The target is a phosphoribosyltransferase domain-containing protein from the Patescibacteria group of bacteria. Its binding site combines a largely nonpolar stretch of helix with neighboring strands and loops, and has charged side chains around its edges. The binder is a 67-residue minibinder that lays two helices across this surface.

Target sequence: MNMLSIEDTNRMSWNEVDECKDRLFKQIEAEFTDPESLIIAPLLRTGGIVGGMLSIKLRAVQMLPLQFKYLYNPTKISQLLSIPDFLAEVPSPMNVVLCEGNTSSGSTAIKASAAIREKYPHAKVYLATLTKVFGGPEELEGIEKIFYGRQTDEGFKATAEEKESLDLREGVTVFPWENADDELSDLNA

Starting binder sequence: MTEEERRWELLAVMFLARKQKFQLELKLEKLEMEEDDEDNEEKKERVKGHIEVVEEFEEMVQEALDQ

Co-folded model of the target and the binder:
Amino acid sequence: MNMLSIEDTNRMSWNEVDECKDRLFKQIEAEFTDPESLIIAPLLRTGGIVGGMLSIKLRAVQMLPLQFKYLYNPTKISQLLSIPDFLAEVPSPMNVVLCEGNTSSGSTAIKASAAIREKYPHAKVYLATLTKVFGGPEELEGIEKIFYGRQTDEGFKATAEEKESLDLREGVTVFPWENADDELSDLNA
Amino acid sequence: MTEEERRWELLAVMFLARKQKFQLELKLEKLEMEEDDEDNEEKKERVKGHIEVVEEFEEMVQEALDQ
């Protein structure tokens, strides 16, 4: 296993975050006739800032912040905290937009969608992510559609033509609210 | 986006987080006034857990504001 270093990262500026956020907003507006009725579900912590900002732009008043609790026995199992009872009203149709900063395999989003649909069987769950890893899945179980701001080539696998035509960024994304050393430590663990 | 515009958005996000925490605190207060049984205790523990999630979210927004 190769250890990642600072050269393997792509630090994202606040301006770049804003560009990706605007792209997400436009994609969501195009998908939904009544975006104010959306339930925004930030997947904390990485999705919290973007999810909150999208909630404001969309005027989506219901937020459902979610977090996984890390369990030991067996070691390194993640468990989603129970779905909170934040909703003052369950809209019909019920559309939930999960928010992440960066999405690679989408496993967290799949688990969150399953938990939401267990509690709310008629919910349709979507994913909005600032960055999506190039070469990752185009479809995720239980996710109606993936909205993203840009793609990143974390594996350095793209050809020069793919990088130019898809406007790819290379490296592991580090958001401006994150500490690069902490993120590298987590990724190398 | 200017630094001032970003700061205003983060403050608005903080307001949303605090509104959600207030709603949860009201739910907890209501549950505390009801008769205690096993079901009620489980509901209170869930609401307390969700308050902790919102408090983590508040901390993250504050960290972003402090940059």

In the starting complex, the binder's first helix presents Leu10, Ala12, Val13 and Leu16 to a patch formed by the target's Ile49, Gly52, Met53, Ile56 and Met63. From its second helix, Phe57 lies against the target's Leu44, Gly48 and Met63. The binder's Glu9 and Glu63 form salt bridges with the target's Lys21 and Arg45, respectively.

All structures and effects on binding described here are computed, and none has been measured. Each mutant is made from, and compared with, the reference, which is the most favorable design up to that point. Edits always refer to the binder.

The H50V/F57S/E63D mutant is expected to reduce affinity. Serine at 57 only grazes the nonpolar surface that phenylalanine covered. Val50 reaches the target's Leu81 but cannot make histidine's hydrogen bond to the backbone of the target's Ser82, and Asp63 does not keep the salt bridge to the target's Arg45. Any of these losses could contribute, and the starting design remains the reference.

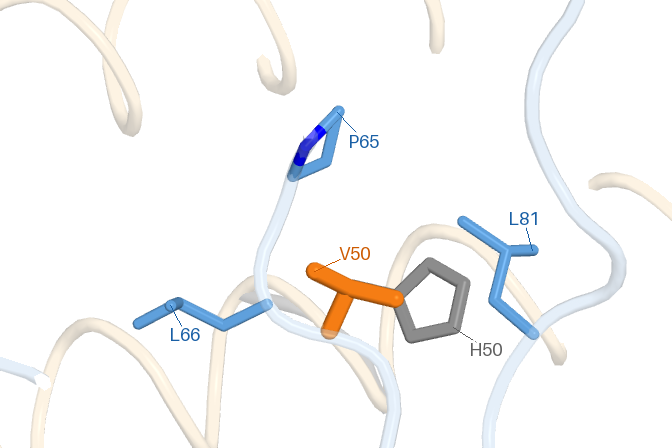
H50V near the target's Pro65, Leu66 and Leu81, with the old binder laid onto the new pose, the old side chain in gray, the new one in orange and target residues in blue. Here and below, any dashes link polar atoms that lie close in one sampled model; the text counts only contacts that most of the models share.

E9D/Q67M is also expected to reduce affinity. Aspartate preserves the salt bridge to the target's Lys21 but, being a methylene shorter than glutamate, loses contact with the target's Met53. The binder's Leu10 also parts from the target's Ile49. Met67 settles against the target's Trp177, which apparently does not compensate.

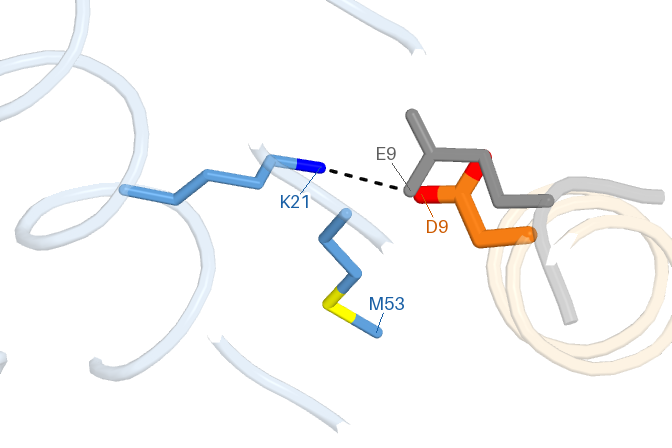
E9D beside the target's Lys21 and Met53.

With L16V/V53S/F57H, affinity is expected to fall sharply. No reliable binding arrangement emerges, so only the old contacts can guide us. Leu16 lay against the target's Ile56 and Met63, Val53 against its Pro65 and Gln67, and Phe57 against its Leu44, Gly48 and Met63. Making all three smaller or more polar plausibly removes too much hydrophobic contact.

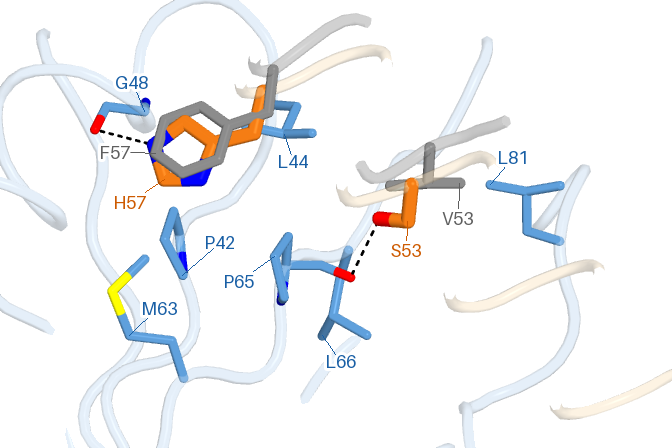
F57H and V53S among the target's Leu44, Gly48, Met63 and Pro65.

L10E/A64I is expected to reduce affinity greatly, and again the binder's placement is uncertain. Glutamate puts a charge where leucine met the target's Ile49 and Met53, and burying an unpaired charge is generally costly. Isoleucine adds bulk where alanine sat near the target's Ile49 and Trp177, so crowding is another possible cause.

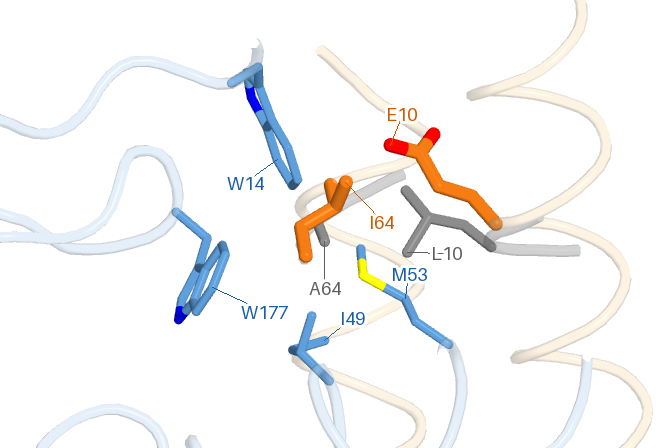
A64I and L10E with the target's Trp14, Ile49, Met53 and Trp177.

Q23M/K27R is expected to enhance affinity. Gln23 and Lys27 only brushed the target loop that carries Asp85, Phe86 and Leu87. Now Met23, Arg27 and the unchanged Leu24 all contact the target's Leu87, and Arg27 donates a hydrogen bond to the backbone of its Phe86. These long side chains seem to extend the interface onto the loop, although their separate contributions are unknown. This mutant becomes the reference.

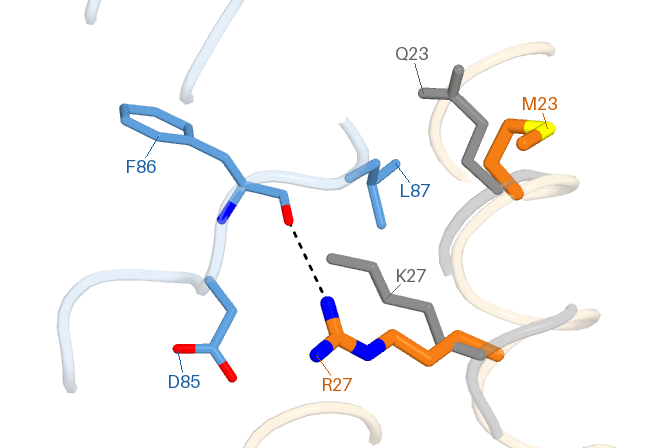
K27R and Q23M beside the target's Asp85, Phe86 and Leu87.

R7K/D36G/M60Q is expected to leave affinity about the same. Positions 7 and 36 have no lasting contact with the target before or after. Gln60 trades methionine's contact with the target's Leu44 for one with its Ile49, and hydrogen bonds to the backbone of its Arg45. The exchange appears roughly even, and the edits are not kept.

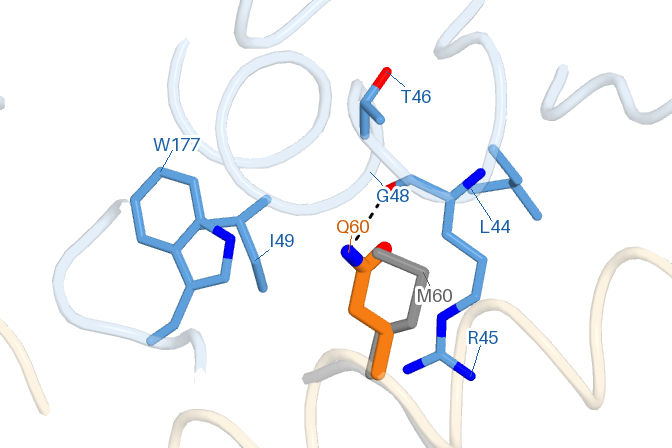
M60Q near the target's Leu44, Arg45 and Ile49.

For E9S/L10M, a large reduction in affinity is expected. Serine has neither the charge to pair with the target's Lys21 nor the length to reach its Met53. Met10 retains leucine's partners, the target's Ile49 and Met53, so the more visible damage is at position 9. Farther away, the binder's Glu56 loses its salt bridge to the target's Arg45, which may add to the cost.

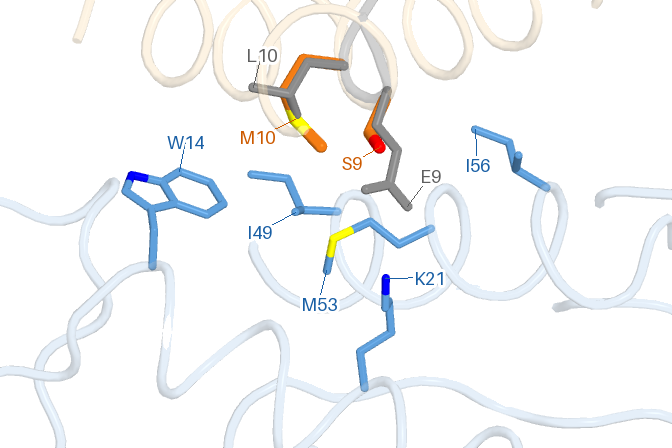
L10M and E9S with the target's Lys21, Ile49, Met53 and Ile56.

L16K/M60Q is expected to enhance affinity. Leu16 rested against the target's Met63. Lysine lays its hydrocarbon stem along the target's Ile56, while its amino group hydrogen bonds to the target's Ser55 and the backbone of its Ala60. Gln60 bonds to the backbone of the target's Arg45 and Gly48. Since M60Q made little difference in its earlier combination, Lys16 is the likelier source of the gain, though it is never tested alone. Both edits enter the reference.

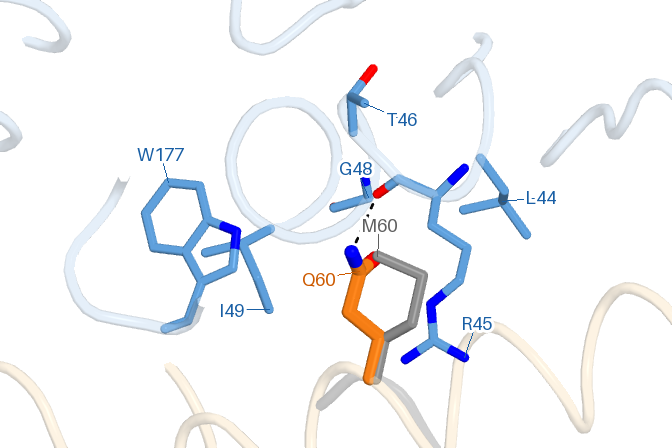
M60Q beside the target's Arg45, Gly48 and Ile49.

R6M/E9R is expected to lower affinity. Met6 touches the target's Trp14 just as arginine did. The charge reversal at position 9 finds a new salt bridge with the target's Asp18, but places a positive group near its Lys21 and gives up contact with its Met53 and Ile56. A new ion pair may be a poor bargain when it brings repulsion and poorer packing.

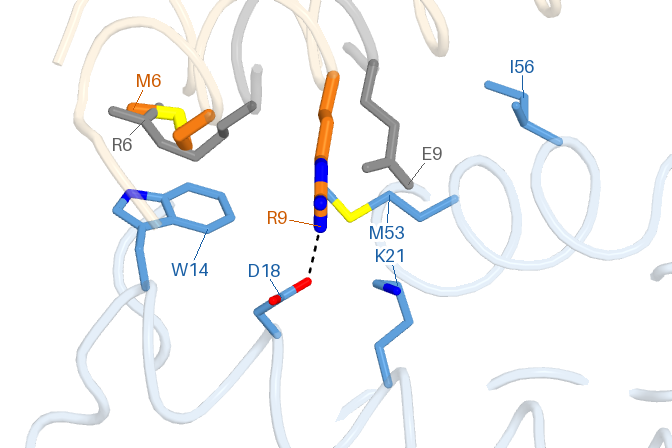
E9R and R6M near the target's Trp14, Asp18 and Lys21.

R6I/E56H/A64F is expected to reduce affinity substantially. Ile6 maintains contact with the target's Trp14, but His56 loses glutamate's salt bridge to the target's Arg45. Phe64 reaches the target's Trp14 and Trp177 in place of its Ile49, while the binder's Leu10 and Ala12 each lose a contact. The large ring may be displacing the first helix, though this cannot be separated from the effect of the missing charge.

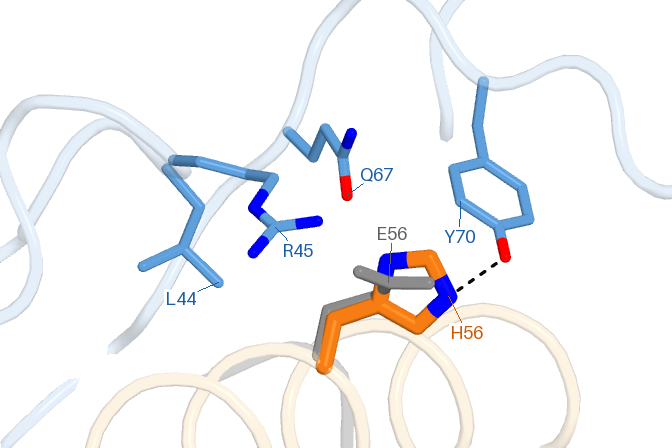
E56H near the target's Arg45 and Gln67.

Affinity is expected to decline with L10M/Q60M. Restoring methionine at 60 removes the hydrogen bonds to the target's backbone at Arg45 and Gly48. Met10 again touches the same target residues as leucine, but a flexible, unbranched chain may fit them less well. Given the earlier even exchange at position 60, the edit at 10 may well share the cost.

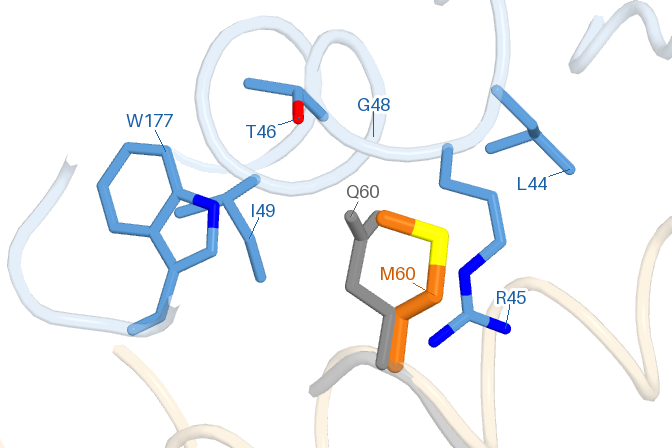
Q60M beside the target's Leu44, Arg45 and Gly48.

L10I/L24K/Q67M is expected to reduce affinity. Isoleucine, branched closer to the backbone than leucine, contacts the target's Trp14 instead of its Ile49 and Met53. Lys24 loses leucine's hold on the target's Leu87, while Met67 simply keeps glutamine's contact with the target's Trp177. The two disrupted hydrophobic patches offer the readiest explanation.

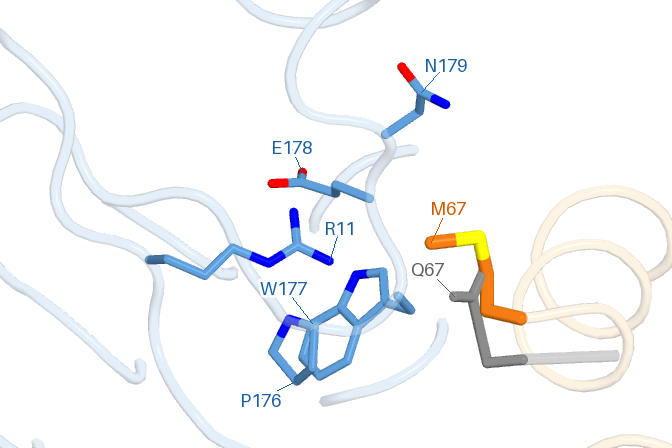
Q67M near the target's Pro176, Trp177 and Glu178.

Little change in affinity is expected from V61I/E63D. Ile61 makes only glancing contact with the target's Ile49, despite being larger than valine. This time Asp63 keeps the salt bridge to the target's Arg45, suggesting that either acid can serve here and that E63D was not the main problem in the first mutant. The reference stands.

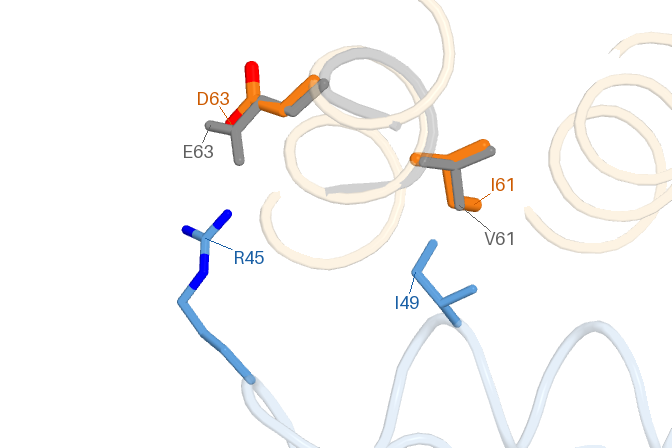
E63D and V61I with the target's Arg45 and Ile49.

Q20M/R27K is expected to have essentially no effect on affinity. Met20 gives up glutamine's hydrogen bond to the backbone of the target's Met63 and gains nonpolar contact with its Met63, Pro65 and Phe86, perhaps an equal trade. Arg27 only skims the target's Asp85 in the current reference, and lysine does likewise. Neither edit is retained.

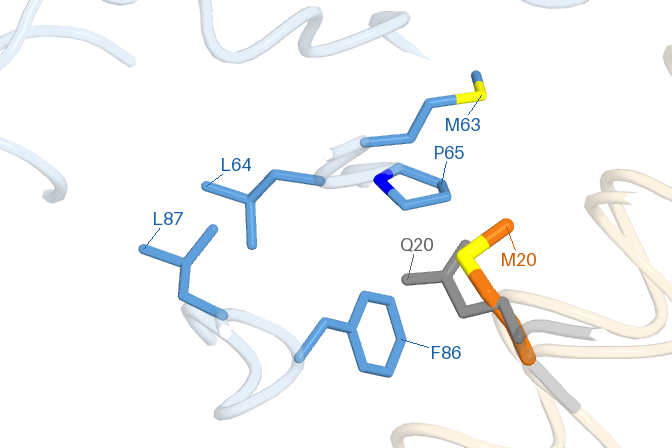
Q20M among the target's Met63, Pro65 and Phe86.

L24V/E56P is expected to reduce affinity severely. The shorter valine hardly reaches the target's Leu87, and Pro56 abolishes a salt bridge to its Arg45. Proline also lacks the amide hydrogen that a helix needs for its internal bonding. Distortion of the second helix could explain why the binder's His50 loses its hydrogen bonds to the target's Ser82.

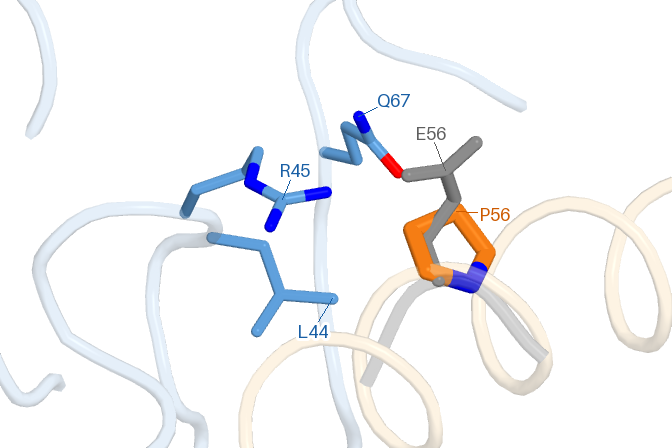
E56P near the target's Leu44, Arg45 and Gln67.

With A12K/Q60G, affinity is expected to stay roughly level. Lys12 preserves alanine's contact with the target's Ile56, presumably through its stem. Gly60 forfeits the hydrogen bonds to the target's backbone at Arg45 and Gly48, and the contacts do not clearly explain why this is tolerated. Those bonds may be worth little, or gains elsewhere may offset them. The reference is unchanged.

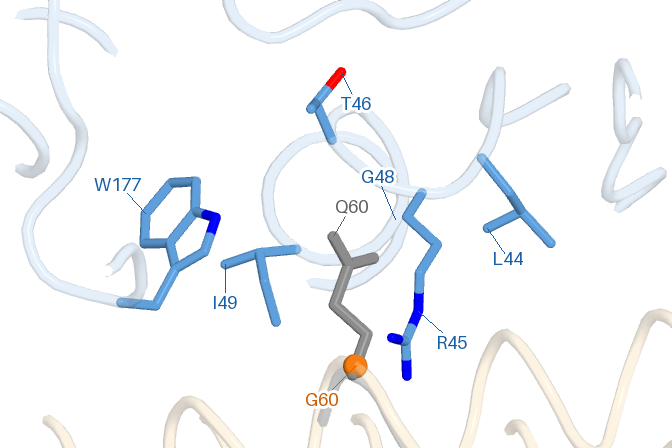
Q60G beside the target's Arg45, Gly48 and Ile49.

A17L/D37S/R46V is expected to enhance affinity. Leucine closes onto the target's Met63, which alanine scarcely reached. Val46 sits against the target's Ser82 and Pro84, where arginine made only fleeting contact with the loop. The binder's Phe57 also gains the target's Pro42 as a partner. Position 37 stays off the interface, so improved nonpolar packing at 17, 46 or both is the probable cause. All three edits are carried forward.

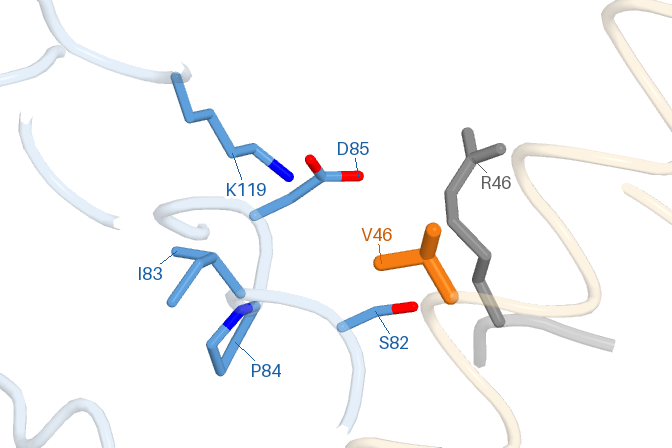
R46V against the target's Ser82, Pro84 and Asp85.

F57V/Q60L is expected to reduce affinity by a large margin. Valine still touches the target's Leu44, Gly48 and Pro65, but no longer spans to its Pro42 and Met63. Leu60 contacts the target's Arg45, Gly48 and Ile49 without a hydrogen bond. Because position 60 tolerated even glycine, the missing ring is the stronger suspect, although leucine could fit poorly too.

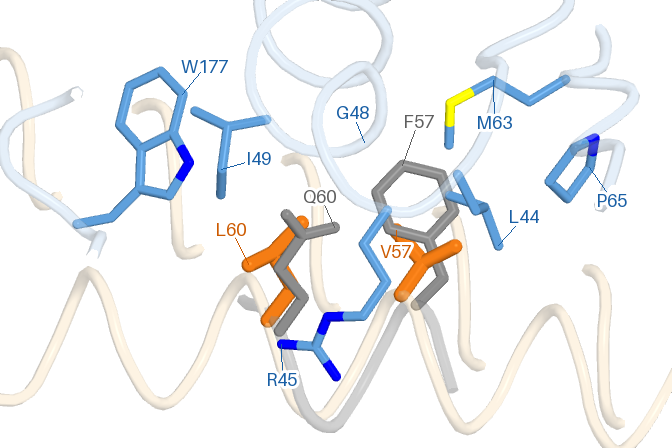
F57V and Q60L with the target's Leu44, Arg45, Gly48, Met63 and Pro65.

The best design overall therefore carries L16K/A17L/Q23M/K27R/D37S/R46V/M60Q. It is predicted to bind far better than the starting design, and its interface is modelled with confidence.

Final binder sequence: MTEEERRWELLAVMFKLRKQKFMLELRLEKLEMEEDSEDNEEKKEVVKGHIEVVEEFEEQVQEALDQ

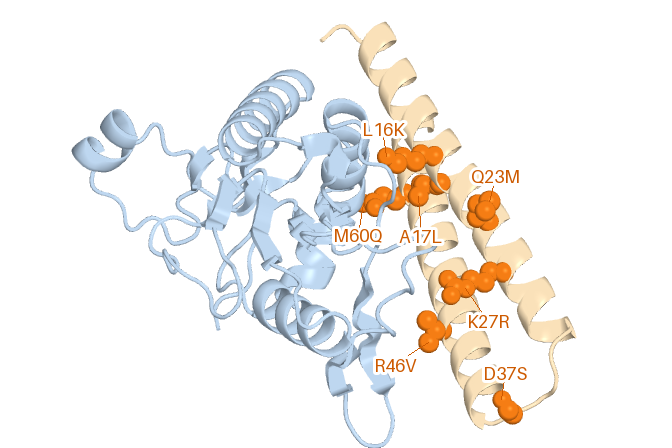
The final complex, with the target in pale blue, the binder in pale orange and the side chains that differ from the start as orange spheres.

The predictions favor a binder with a well-fitted hydrophobic center. This means a large aromatic side chain at 57, spanning the target's Pro42, Leu44, Gly48, Met63 and Pro65, and leucine at 10 against the target's Ile49 and Met53. Leucine at 17 adds to the cover over the target's Met63, while the binder's Val13 and Val53 flank this center. Contact with the target's loop from Ser82 to Leu87 is also favored, through valine at 46, leucine at 24 and long side chains at 23 and 27.

Around these patches, the predictions favor glutamate at 9 for the target's Lys21, and acids at 56 and 63 for its Arg45. Lysine suits position 16, where a nonpolar stem can end in hydrogen bonds to the target's Ser55 and the backbone of its Ala60. Positions 12, 20 and 60 appear more permissive.

Most edits are tested in combination, so the warnings rest on recurring patterns. The predictions argue against shrinking Phe57 or making it polar, replacing Leu10 or Leu24 even with close relatives, and shortening, neutralizing or reversing Glu9. They also disfavor bulky side chains at 64 and the removal of the acid at 56, whether by histidine or by a helix-breaking proline.